# Substitutions in a nanobody against a bacterial mRNA interferase

The target is a bacterial mRNA interferase: MGVVAKRFDVFLVNLDPTIGSEIQKTRPCVIVSPDEMNRYISTVIIAPMTTRGRIYPTRVICQFQGKDGQIVIDQIRTVDKSRLVKKIGQISQEEQREVLDILAEMFAE

The starting nanobody, numbered sequentially along its chain, is: EVQVVESGGGLVQPGGSLRLSCAASGFTGTLDSRTIAWYRQAPGNQHERVAIIYSSGRTYYPDSVKGRFTISRDNAKNTGYLQMNSLKSEDTAVYYCARIQVLPSTGRLKIYWGQGTQVTVSS

The predicted pose of the binder on its target:
């Protein structure tokens, strides 16, 4: 059993496979899938983090490791756990609650 | 040059109220970004965000201040406000206004901070 990713951990994630001599692209991402999923199946759901892009209601303003950025909830995706390179931290409790509120709102009627 | 200036801090008794103001200038070409946040920092503590209002008008508050603090803005005056009611001694901190925008030249997020205004709640 490898390391289990926990909800709200931040990982470096390989988002694109390497093609030829291309440099492998990694990006900080927040695990947003529940720990029941994270423990028992081969995939997790992630939200990418970025220092760029427009501010939308589906994005959470954050500061992570001294950088201003946002958690992009509108671009969540499922990835295989093999794409998780390294845990680099965890988002703050205020950010965690805001992520959950936005996820709930996105899928409510 | 972007400038963010807070005002309205002071000394108040527990249970009292204060209204903080956040004036901004120098947002030429990026005035569409209307996201405003308030943070606070007490000595020995990390910054805590106590309110945010997004460009859409959506607001968020942590549990520590929810129901007591209200963020608002006046877009015509390029000014944000934090109404703080039912103040407690644990609310004593320096309060900072933050303006969050996407820089048109690079597409990067930038947070512009004020210098802070002291709020002291004591009997």
């Amino acid at each position: 059993m490898g390391v289990v990713a926990k909800r709200f951990d931040v990982f470096l994630v390989n988002l694109d496979p390497t093609i030829g001599s291309e440099i492998q692209k990694t990006r900080p991402c927040v695990i947003v899938s529940p720990d029941e999923m994270n423990r028992y199946i081969s995939t997790v759901i992630i939200a990418p983090m970025t220092t760029r892009g427009r501010i939308y209601p589906t994005r959470v303003i954050c500061q992570f490791q001294g950088k201003d950025g946002q958690i992009v909830i509108d671009q969540i995706r499922t990835v295989d756990k093999s794409r998780l390179v390294k845990k680099i931290g965890q988002i703050s409790q205020e950010e965690q609650r805001e992520v959950l509120d936005i996820l709930a709102e996105m899928f409510a009627e | 040059e972007v400038q963010v200036v807070e005002s309205g801090g002071g000394l108040v008794q527990p249970g009292g109220s204060l209204r903080l103001s956040c004036a901004a200038s120098g947002f030429t070409g990026t005035l569409d970004s209307r996201t405003i946040a308030w943070y606070r920092q007490a000595p020995g503590n990390q910054h805590e965000r106590v309110a945010i209002i997004y460009s859409s008008g959506r607001t968020y508050y942590p549990d520590s201040v929810k129901g007591r603090f209200t963020i608002s803005r006046d877009n015509a005056k390029n000014t944000g406000y934090l109404q703080m009611n039912s103040l407690k001694s644990e609310d004593t901190a320096v309060y900072y206004c933050a303006r969050i925008q996407v820089l048109p030249s690079t597409g990067r997020l930038k947070i512009y901070w004020g210098q802070g205004t002291q709020v002291t709640v004591s009997s």

All structures and binding effects described here are computed, and none has been measured.

## Round 1: Y60P, G107L and L109I

The binder's Tyr60, in CDR2, rests against target Glu98 and Asp101. In CDR3, Gly107 and Leu109 form backbone-to-backbone hydrogen bonds with target Gly53 and Thr51, respectively, and Leu109 also touches target Ile55, Gly69 and Gln70. What do Y60P, G107L and L109I do?

The variant is predicted to bind worse, so the starting design remains the incumbent, the best so far. No reliable pose emerges. Proline may distort CDR2, or the backbone pairing may depend on glycine's flexibility.

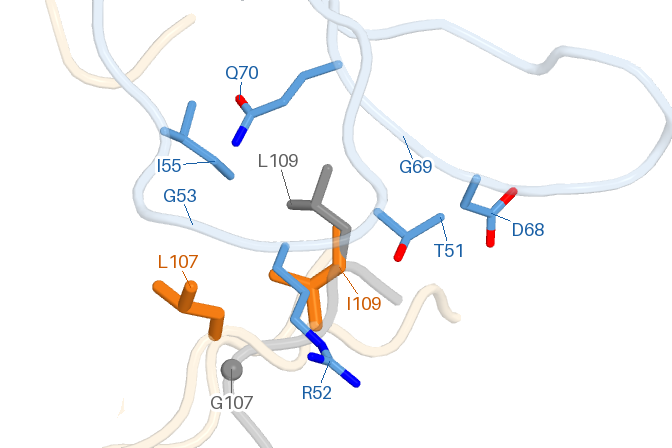
L109I and G107L on the earlier pose, with old side chains gray, new ones orange, and target residues, including Thr51, Gly53 and Ile55, blue. Throughout, dashed lines are the polar contacts of just the one model drawn; the text follows the consensus of the predictions, so the two can differ.

## Round 2: R108E and L109I

The binder's Arg108, next to Leu109 in CDR3, only grazes target Thr51 and Arg52. What follows when R108E reverses its charge and L109I reshapes its neighbor?

Predicted binding is about the same, and the incumbent stays. The pose shifts: Glu108 finds no lasting partner, Ile109 trades leucine's contacts for target Met106, and binder Ser56 gains a hydrogen bond to target Asp101. Gains and losses may cancel.

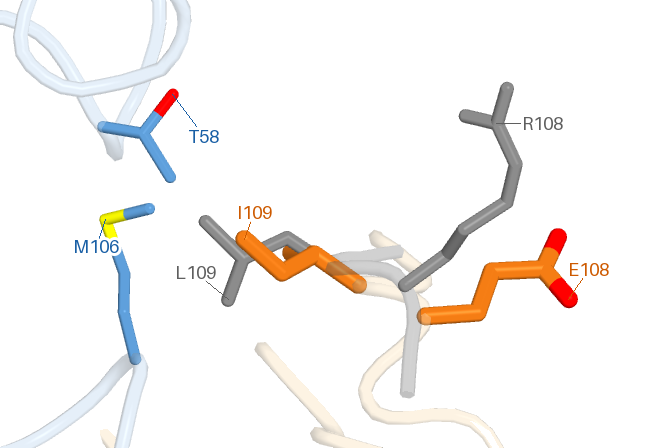
L109I and R108E with target Thr58 and Met106, the old binder overlaid on the new pose.

## Round 3: Y54M and R108K

In CDR2, Tyr54 lies against the target's helical Glu98 and hydrogen-bonds to it, while binder Arg108 hardly reaches the target. How does Y54M with R108K fare?

This is a poorer predicted binder, with no dependable pose. Since lysine preserves the charge at 108, losing tyrosine's ring and hydroxyl seems the likelier cause.

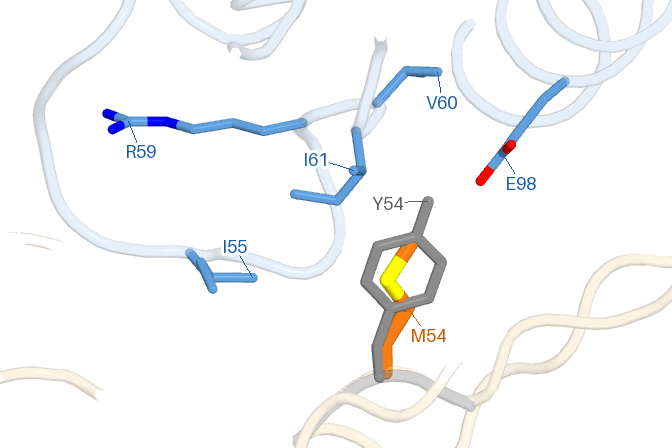
Y54M on the earlier pose, near target Ile55, Ile61 and Glu98.

## Round 4: R58L, T106V and L109N

Arg58 in CDR2 forms a salt bridge with target Glu105. In CDR3, Thr106 brushes target Arg52, and Leu109 sits against target Ile55, Gly69 and Gln70. What comes of R58L, T106V and L109N?

Together they are predicted to diminish binding, and the pose is uncertain. Removing a charge pair and putting a polar amide at a packing position could both contribute.

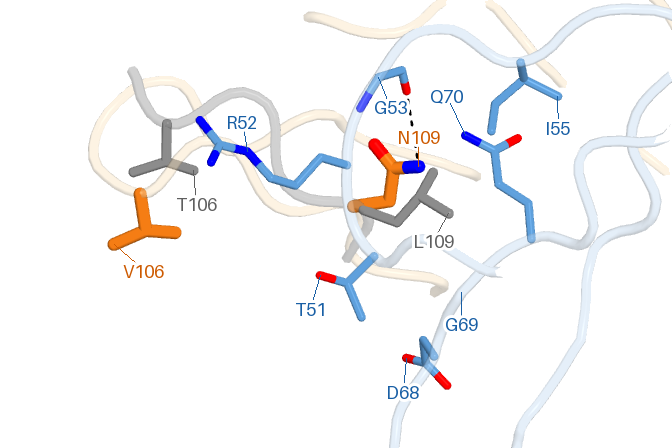
L109N and T106V near target Thr51, Arg52 and Ile55.

## Round 5: Y60R and I100P

Binder Tyr60 touches the target's acidic Glu98 and Asp101, while Ile100 in CDR3 touches target Ile55. What happens with Y60R and I100P?

The variant is predicted to bind far better and becomes the incumbent. Arg60 lies against target Ile102 and forms a salt bridge with Glu105, and Pro100 reaches target Ile61 as well as Ile55. Arginine plausibly suits the acidic helix, while proline may stiffen CDR3 against a hydrophobic patch. Their contributions cannot be separated.

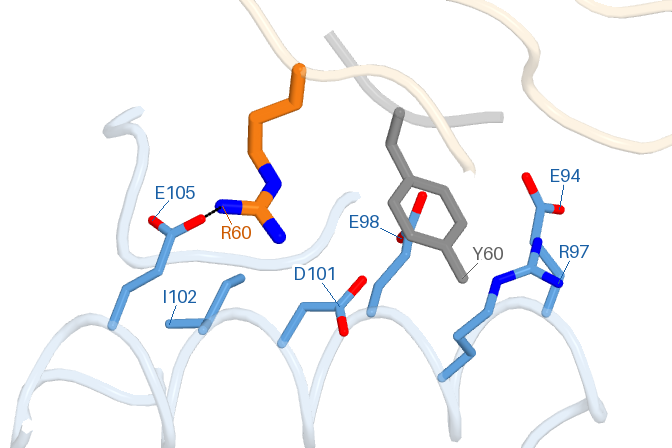
Y60R near target Glu98, Asp101, Ile102 and Glu105.

## Round 6: Y54W, P100S and V102Y

In the new incumbent, Tyr54 lies along the target loop of Ile55, Tyr56 and Pro57. Binder Pro100 meets target Ile55 and Ile61, and binder Val102 meets target Gly53. What is the effect of Y54W, P100S and V102Y?

They are predicted to diminish binding greatly, leaving no trustworthy pose. Two larger rings may crowd the loop, and serine lacks proline's rigidity and nonpolar surface.

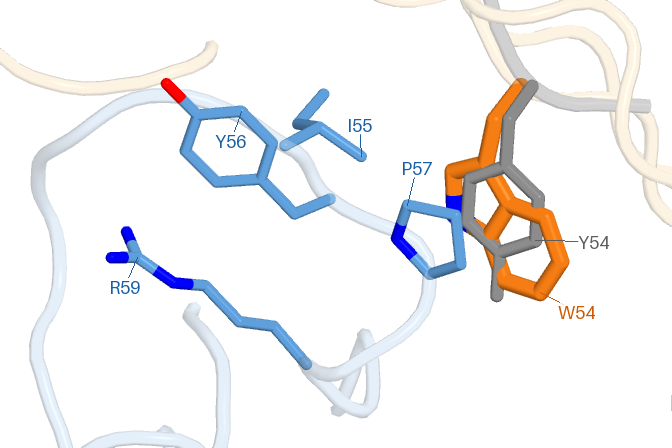
Y54W on the earlier pose, beside target Ile55, Tyr56 and Pro57.

## Round 7: Y54L, R60Y and V102S

The binder's Tyr54 and Val102 touch that same target loop, and its Arg60 pairs with target Glu105. What if R60Y restores the original tyrosine alongside Y54L and V102S?

The result is a far poorer predicted binder that cannot be placed reliably. Tyrosine cannot form the salt bridge, and the smaller side chains at 54 and 102 probably cover less of the loop.

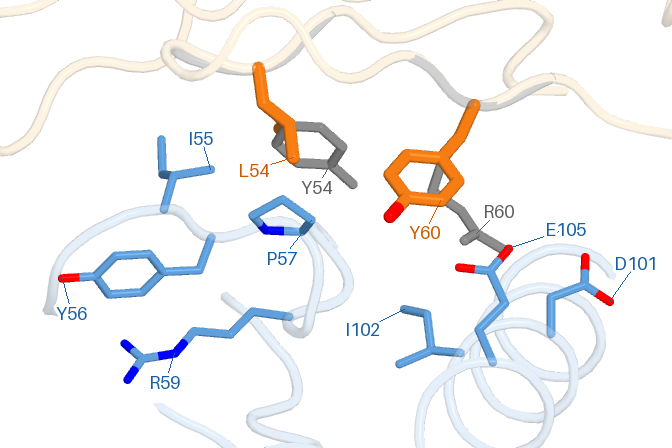
R60Y and Y54L on the earlier pose, near target Ile55, Pro57, Ile102 and Glu105.

## Round 8: Y54F and T106S

Binder Tyr54 contacts target Ile55 through Pro57, and binder Thr106 now makes a backbone hydrogen bond to target Arg52. Y54F removes a hydroxyl and T106S a methyl group. How does predicted binding respond?

The variant is predicted to bind far worse, and its pose is unresolved. The incumbent's contacts do not explain so large an effect from such conservative substitutions.

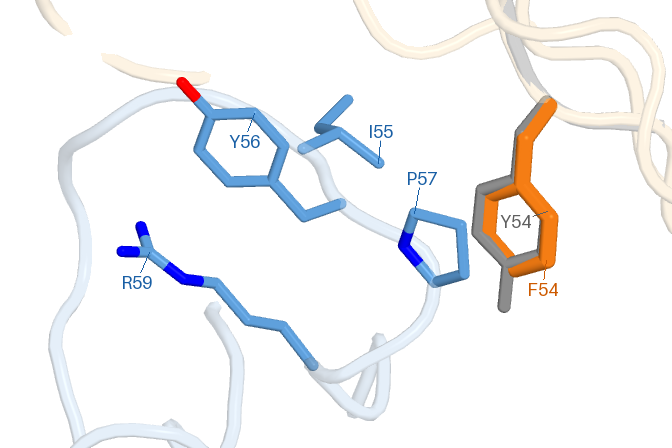
Y54F on the earlier pose, beside target Ile55, Tyr56 and Pro57.

## Round 9: Y54F and I111K

Ile111 in CDR3 leans on target Asp68 and hydrogen-bonds to it through the backbone. What does I111K do when paired with Y54F at the loop-facing tyrosine?

The pair is predicted to diminish binding sharply. No credible pose supports a salt bridge between Lys111 and target Asp68. Isoleucine's nonpolar shape may matter, though Y54F, shared with the previous round, is also suspect.

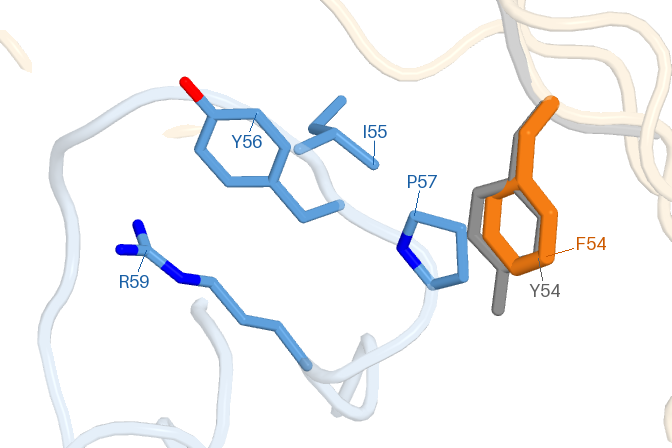
Y54F on the earlier pose, with target Ile55, Tyr56, Pro57 and Arg59.

## Round 10: P100L, T106E and L109Y

The binder's Pro100 touches target Ile55 and Ile61, its Thr106 bonds to target Arg52, and its Leu109 fits against target Ile55, Asp68 and Gly69. Where do P100L, T106E and L109Y lead?

They give a much poorer predicted binder with no settled pose. Glutamate might attract target Arg52, but a looser backbone at 100 or a bulky ring at 109 could outweigh that.

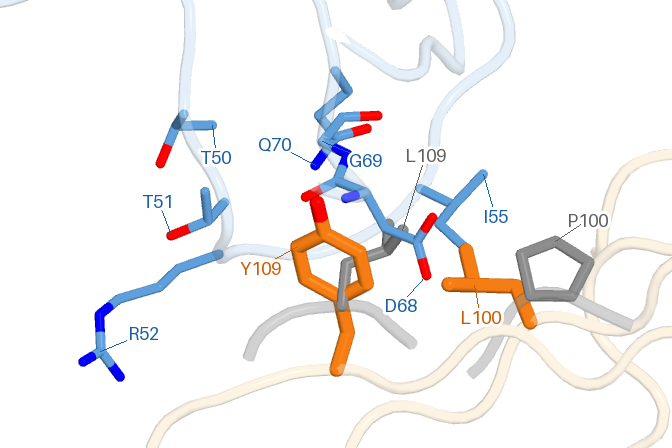
L109Y and P100L on the earlier pose, near target Thr51, Ile55 and Asp68.

## Round 11: G107P and I111L

Binder Gly107 pairs its backbone with target Gly53, and binder Ile111 contacts target Asp68. What should be expected from G107P and I111L?

This variant is predicted to bind far worse, and its placement is unclear. Proline lacks a backbone NH and cannot adopt many glycine conformations, so it may disrupt the pairing. The altered branching at 111 could also contribute.

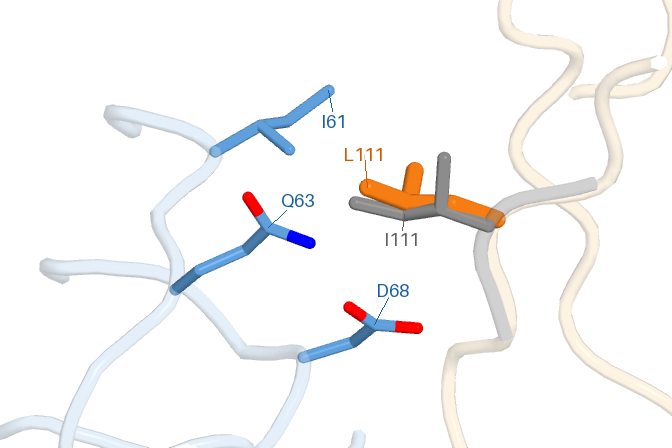
I111L near target Ile61, Gln63 and Asp68.

## Round 12: T30N and P100I

Thr30 in CDR1 has no persistent target contact, whereas binder Pro100 touches target Ile55 and Ile61. What happens when T30N accompanies P100I, a return to the starting residue?

The combination is predicted to diminish binding greatly and yields no reliable pose. Because Thr30 lacks a steady partner, losing proline's constraint is the likelier explanation, although T30N could act indirectly.

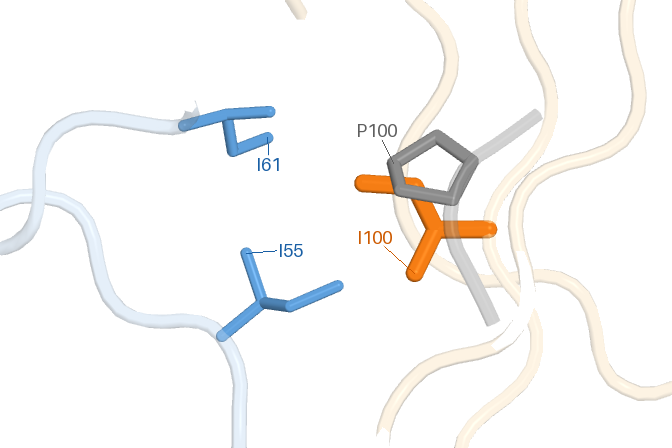
P100I on the earlier pose, beside target Ile55 and Ile61.

## Round 13: Y54F, R108M and I111K

Binder Arg108 now hydrogen-bonds to target Thr51 but sits near the like charge of target Arg52. Binder Tyr54 and Ile111 still contact the target's Ile55 loop and Asp68, respectively. How do Y54F, R108M and I111K perform?

They make a far poorer predicted binder, without a convincing pose. Any repulsion that methionine relieves apparently cannot offset the two substitutions repeated from round 9.

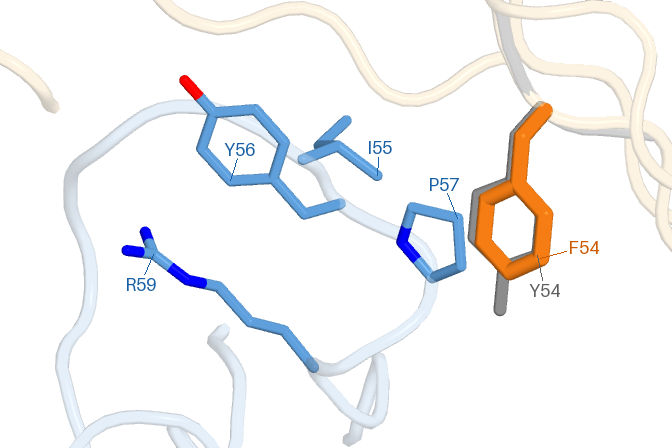
Y54F on the earlier pose, near target Ile55, Tyr56 and Pro57.

## Round 14: R58F, R108E and L109I

Binder Arg58 touches target Pro57 and pairs with target Glu105. Binder Arg108 lies near target Arg52, and binder Leu109 against target Ile55, Asp68 and Gly69. What results from R58F, R108E and L109I?

These substitutions are predicted to boost binding, and all three enter the incumbent. Phe58 gives up the salt bridge but stays on target Pro57. Glu108 rests against target Arg52 and forms a salt bridge with it. Ile109 keeps the backbone bond to target Thr51 and touches Thr51, Arg52, Gly69 and Gln70. Framework Arg49 also gains packing against target Glu98.

Turning repulsion into attraction is a plausible reason. Yet R108E and L109I made little difference in round 2, so the gain may depend on Phe58 or on the background of Arg60 and Pro100.

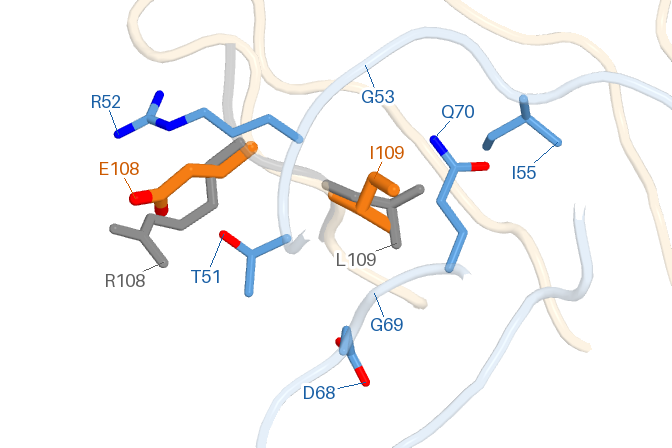
L109I and R108E near target Thr51, Arg52, Gly69 and Gln70.

## Round 15: Y54F, F58L and I111L

The binder's Tyr54 covers target Ile55 through Pro57, its Phe58 touches Pro57 too, and its Ile111 meets target Ile61 and Asp68. What do Y54F, F58L and I111L change?

The variant is predicted to bind far worse. All three new residues keep their predecessors' partners, so the contacts do not explain the loss. Finer details of shape, or the tyrosine hydroxyl, may matter.

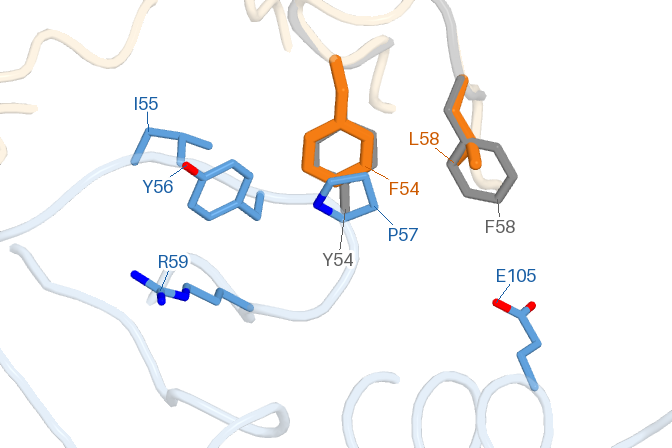
Y54F and F58L near target Ile55, Tyr56, Pro57 and Glu105.

## Round 16: R60V, T106Y and I109N

Binder Arg60 pairs with target Glu105 and hydrogen-bonds to the backbone of target Pro57. Binder Thr106 and Ile109 make backbone bonds to target Arg52 and Thr51, respectively. How do R60V, T106Y and I109N fare?

A much poorer predicted binder results, in a different pose. Val60 touches target Glu94 and Glu98, Tyr106 has no stable partner, and Asn109 contacts target Tyr56 and Thr58, hydrogen-bonding to the latter. These contacts seem a poor exchange for the salt bridge and backbone pairing.

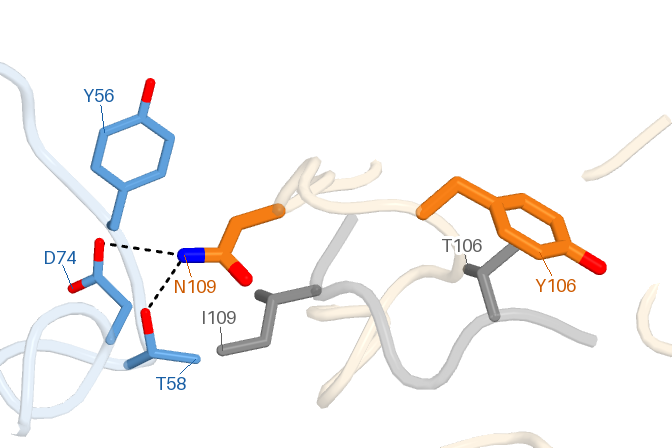
I109N and T106Y with target Tyr56, Thr58 and Asp74, the old binder overlaid on the new pose.

## Round 17: E108H, K110H and I111D

In CDR3, Glu108 pairs with target Arg52, Lys110 skims target Asp68, and Ile111 rests on target Ile61 and Asp68. What follows from E108H, K110H and I111D?

They are predicted to diminish binding severely, and no pose is dependable. Histidine removes the negative charge facing target Arg52, while aspartate probably repels target Asp68 and sacrifices nonpolar packing.

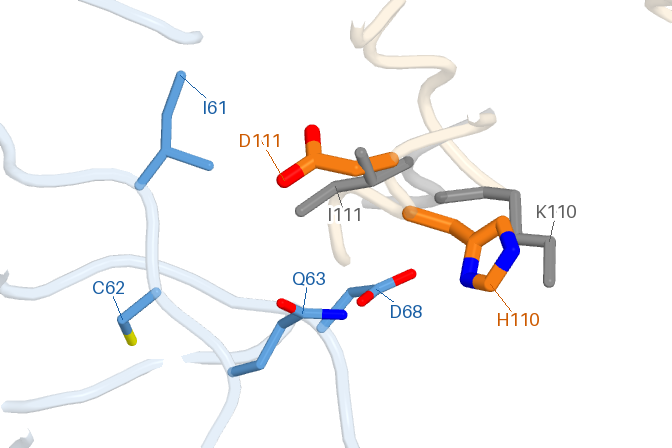
I111D and K110H on the earlier pose, near target Ile61, Gln63 and Asp68.

## Round 18: S33F and I109W

Ser33 in CDR1 just reaches target Ile55, and binder Ile109 sits among target Thr51, Arg52, Gly69 and Gln70. What happens when S33F and I109W introduce aromatic rings?

This design is predicted to bind far worse and has no clear pose. Tryptophan may be too large for the space between the two target loops, and phenylalanine could add crowding.

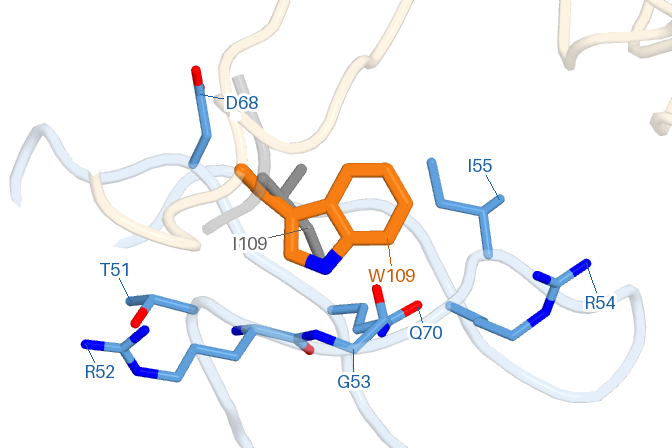
I109W on the earlier pose, near target Thr51, Arg52, Ile55 and Gln70.

## Round 19: R60W and I109H

Binder Arg60 links target Pro57 and Glu105, while binder Ile109 lies between the target's Thr51 and Gln70 loops. What is the effect of R60W and I109H?

The variant is a far poorer predicted binder, with an uncertain pose, and the incumbent stays. Tryptophan cannot replace arginine's charge, and histidine's polar ring may fit poorly where isoleucine sat.

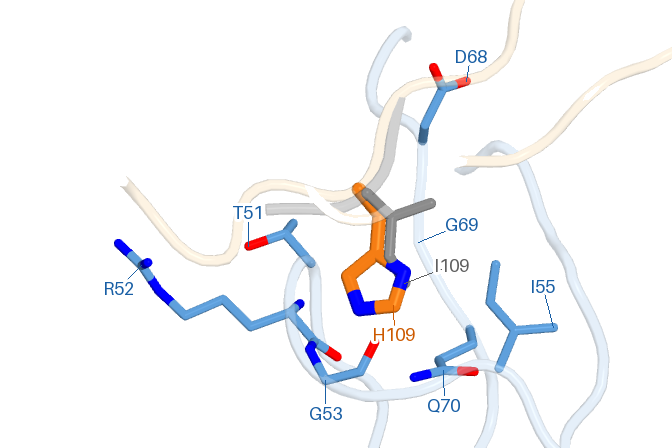
I109H on the earlier pose, near target Thr51, Arg52, Gly69 and Gln70.

## What the target wants from a binder

The best design is that of round 14, carrying R58F, Y60R, I100P, R108E and L109I. It is predicted to bind far better than the start, with moderate confidence in its modelled interface.

Its sequence is: EVQVVESGGGLVQPGGSLRLSCAASGFTGTLDSRTIAWYRQAPGNQHERVAIIYSSGFTRYPDSVKGRFTISRDNAKNTGYLQMNSLKSEDTAVYYCARPQVLPSTGEIKIYWGQGTQVTVSS

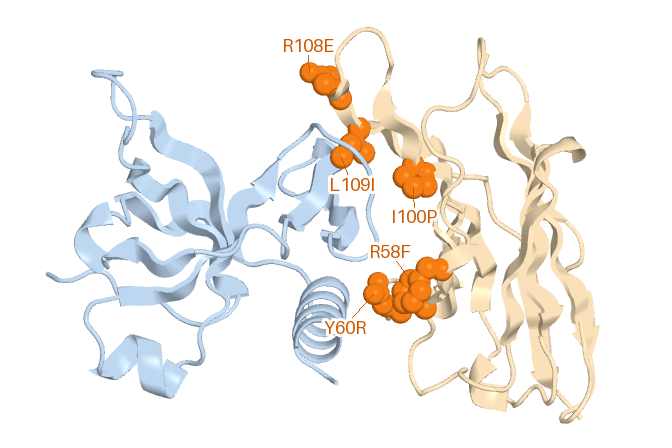
The final complex, with the target pale blue, the binder pale orange and side chains that differ from the start as orange spheres.

Because substitutions always come in groups here, preferences at single positions are inferences. The predictions favor complementary charges: binder Arg49 and Arg60 facing the target's helical Glu98 and Glu105, and binder Glu108 facing target Arg52. Over the patch around target Ile55, Pro57 and Ile61, they favor the rings of binder Tyr54 and Phe58, a rigid Pro100, and nonpolar Val102 and Ile111. They also favor backbone hydrogen bonds from binder Thr106, Gly107 and position 109 to target Thr51 through Gly53, with isoleucine or leucine at 109.

The predictions disfavor designs that replace binder Tyr54, even with phenylalanine, or that give up Arg60, Pro100, Thr106, Gly107 or Ile111. They likewise argue against polar or aromatic side chains at binder position 109.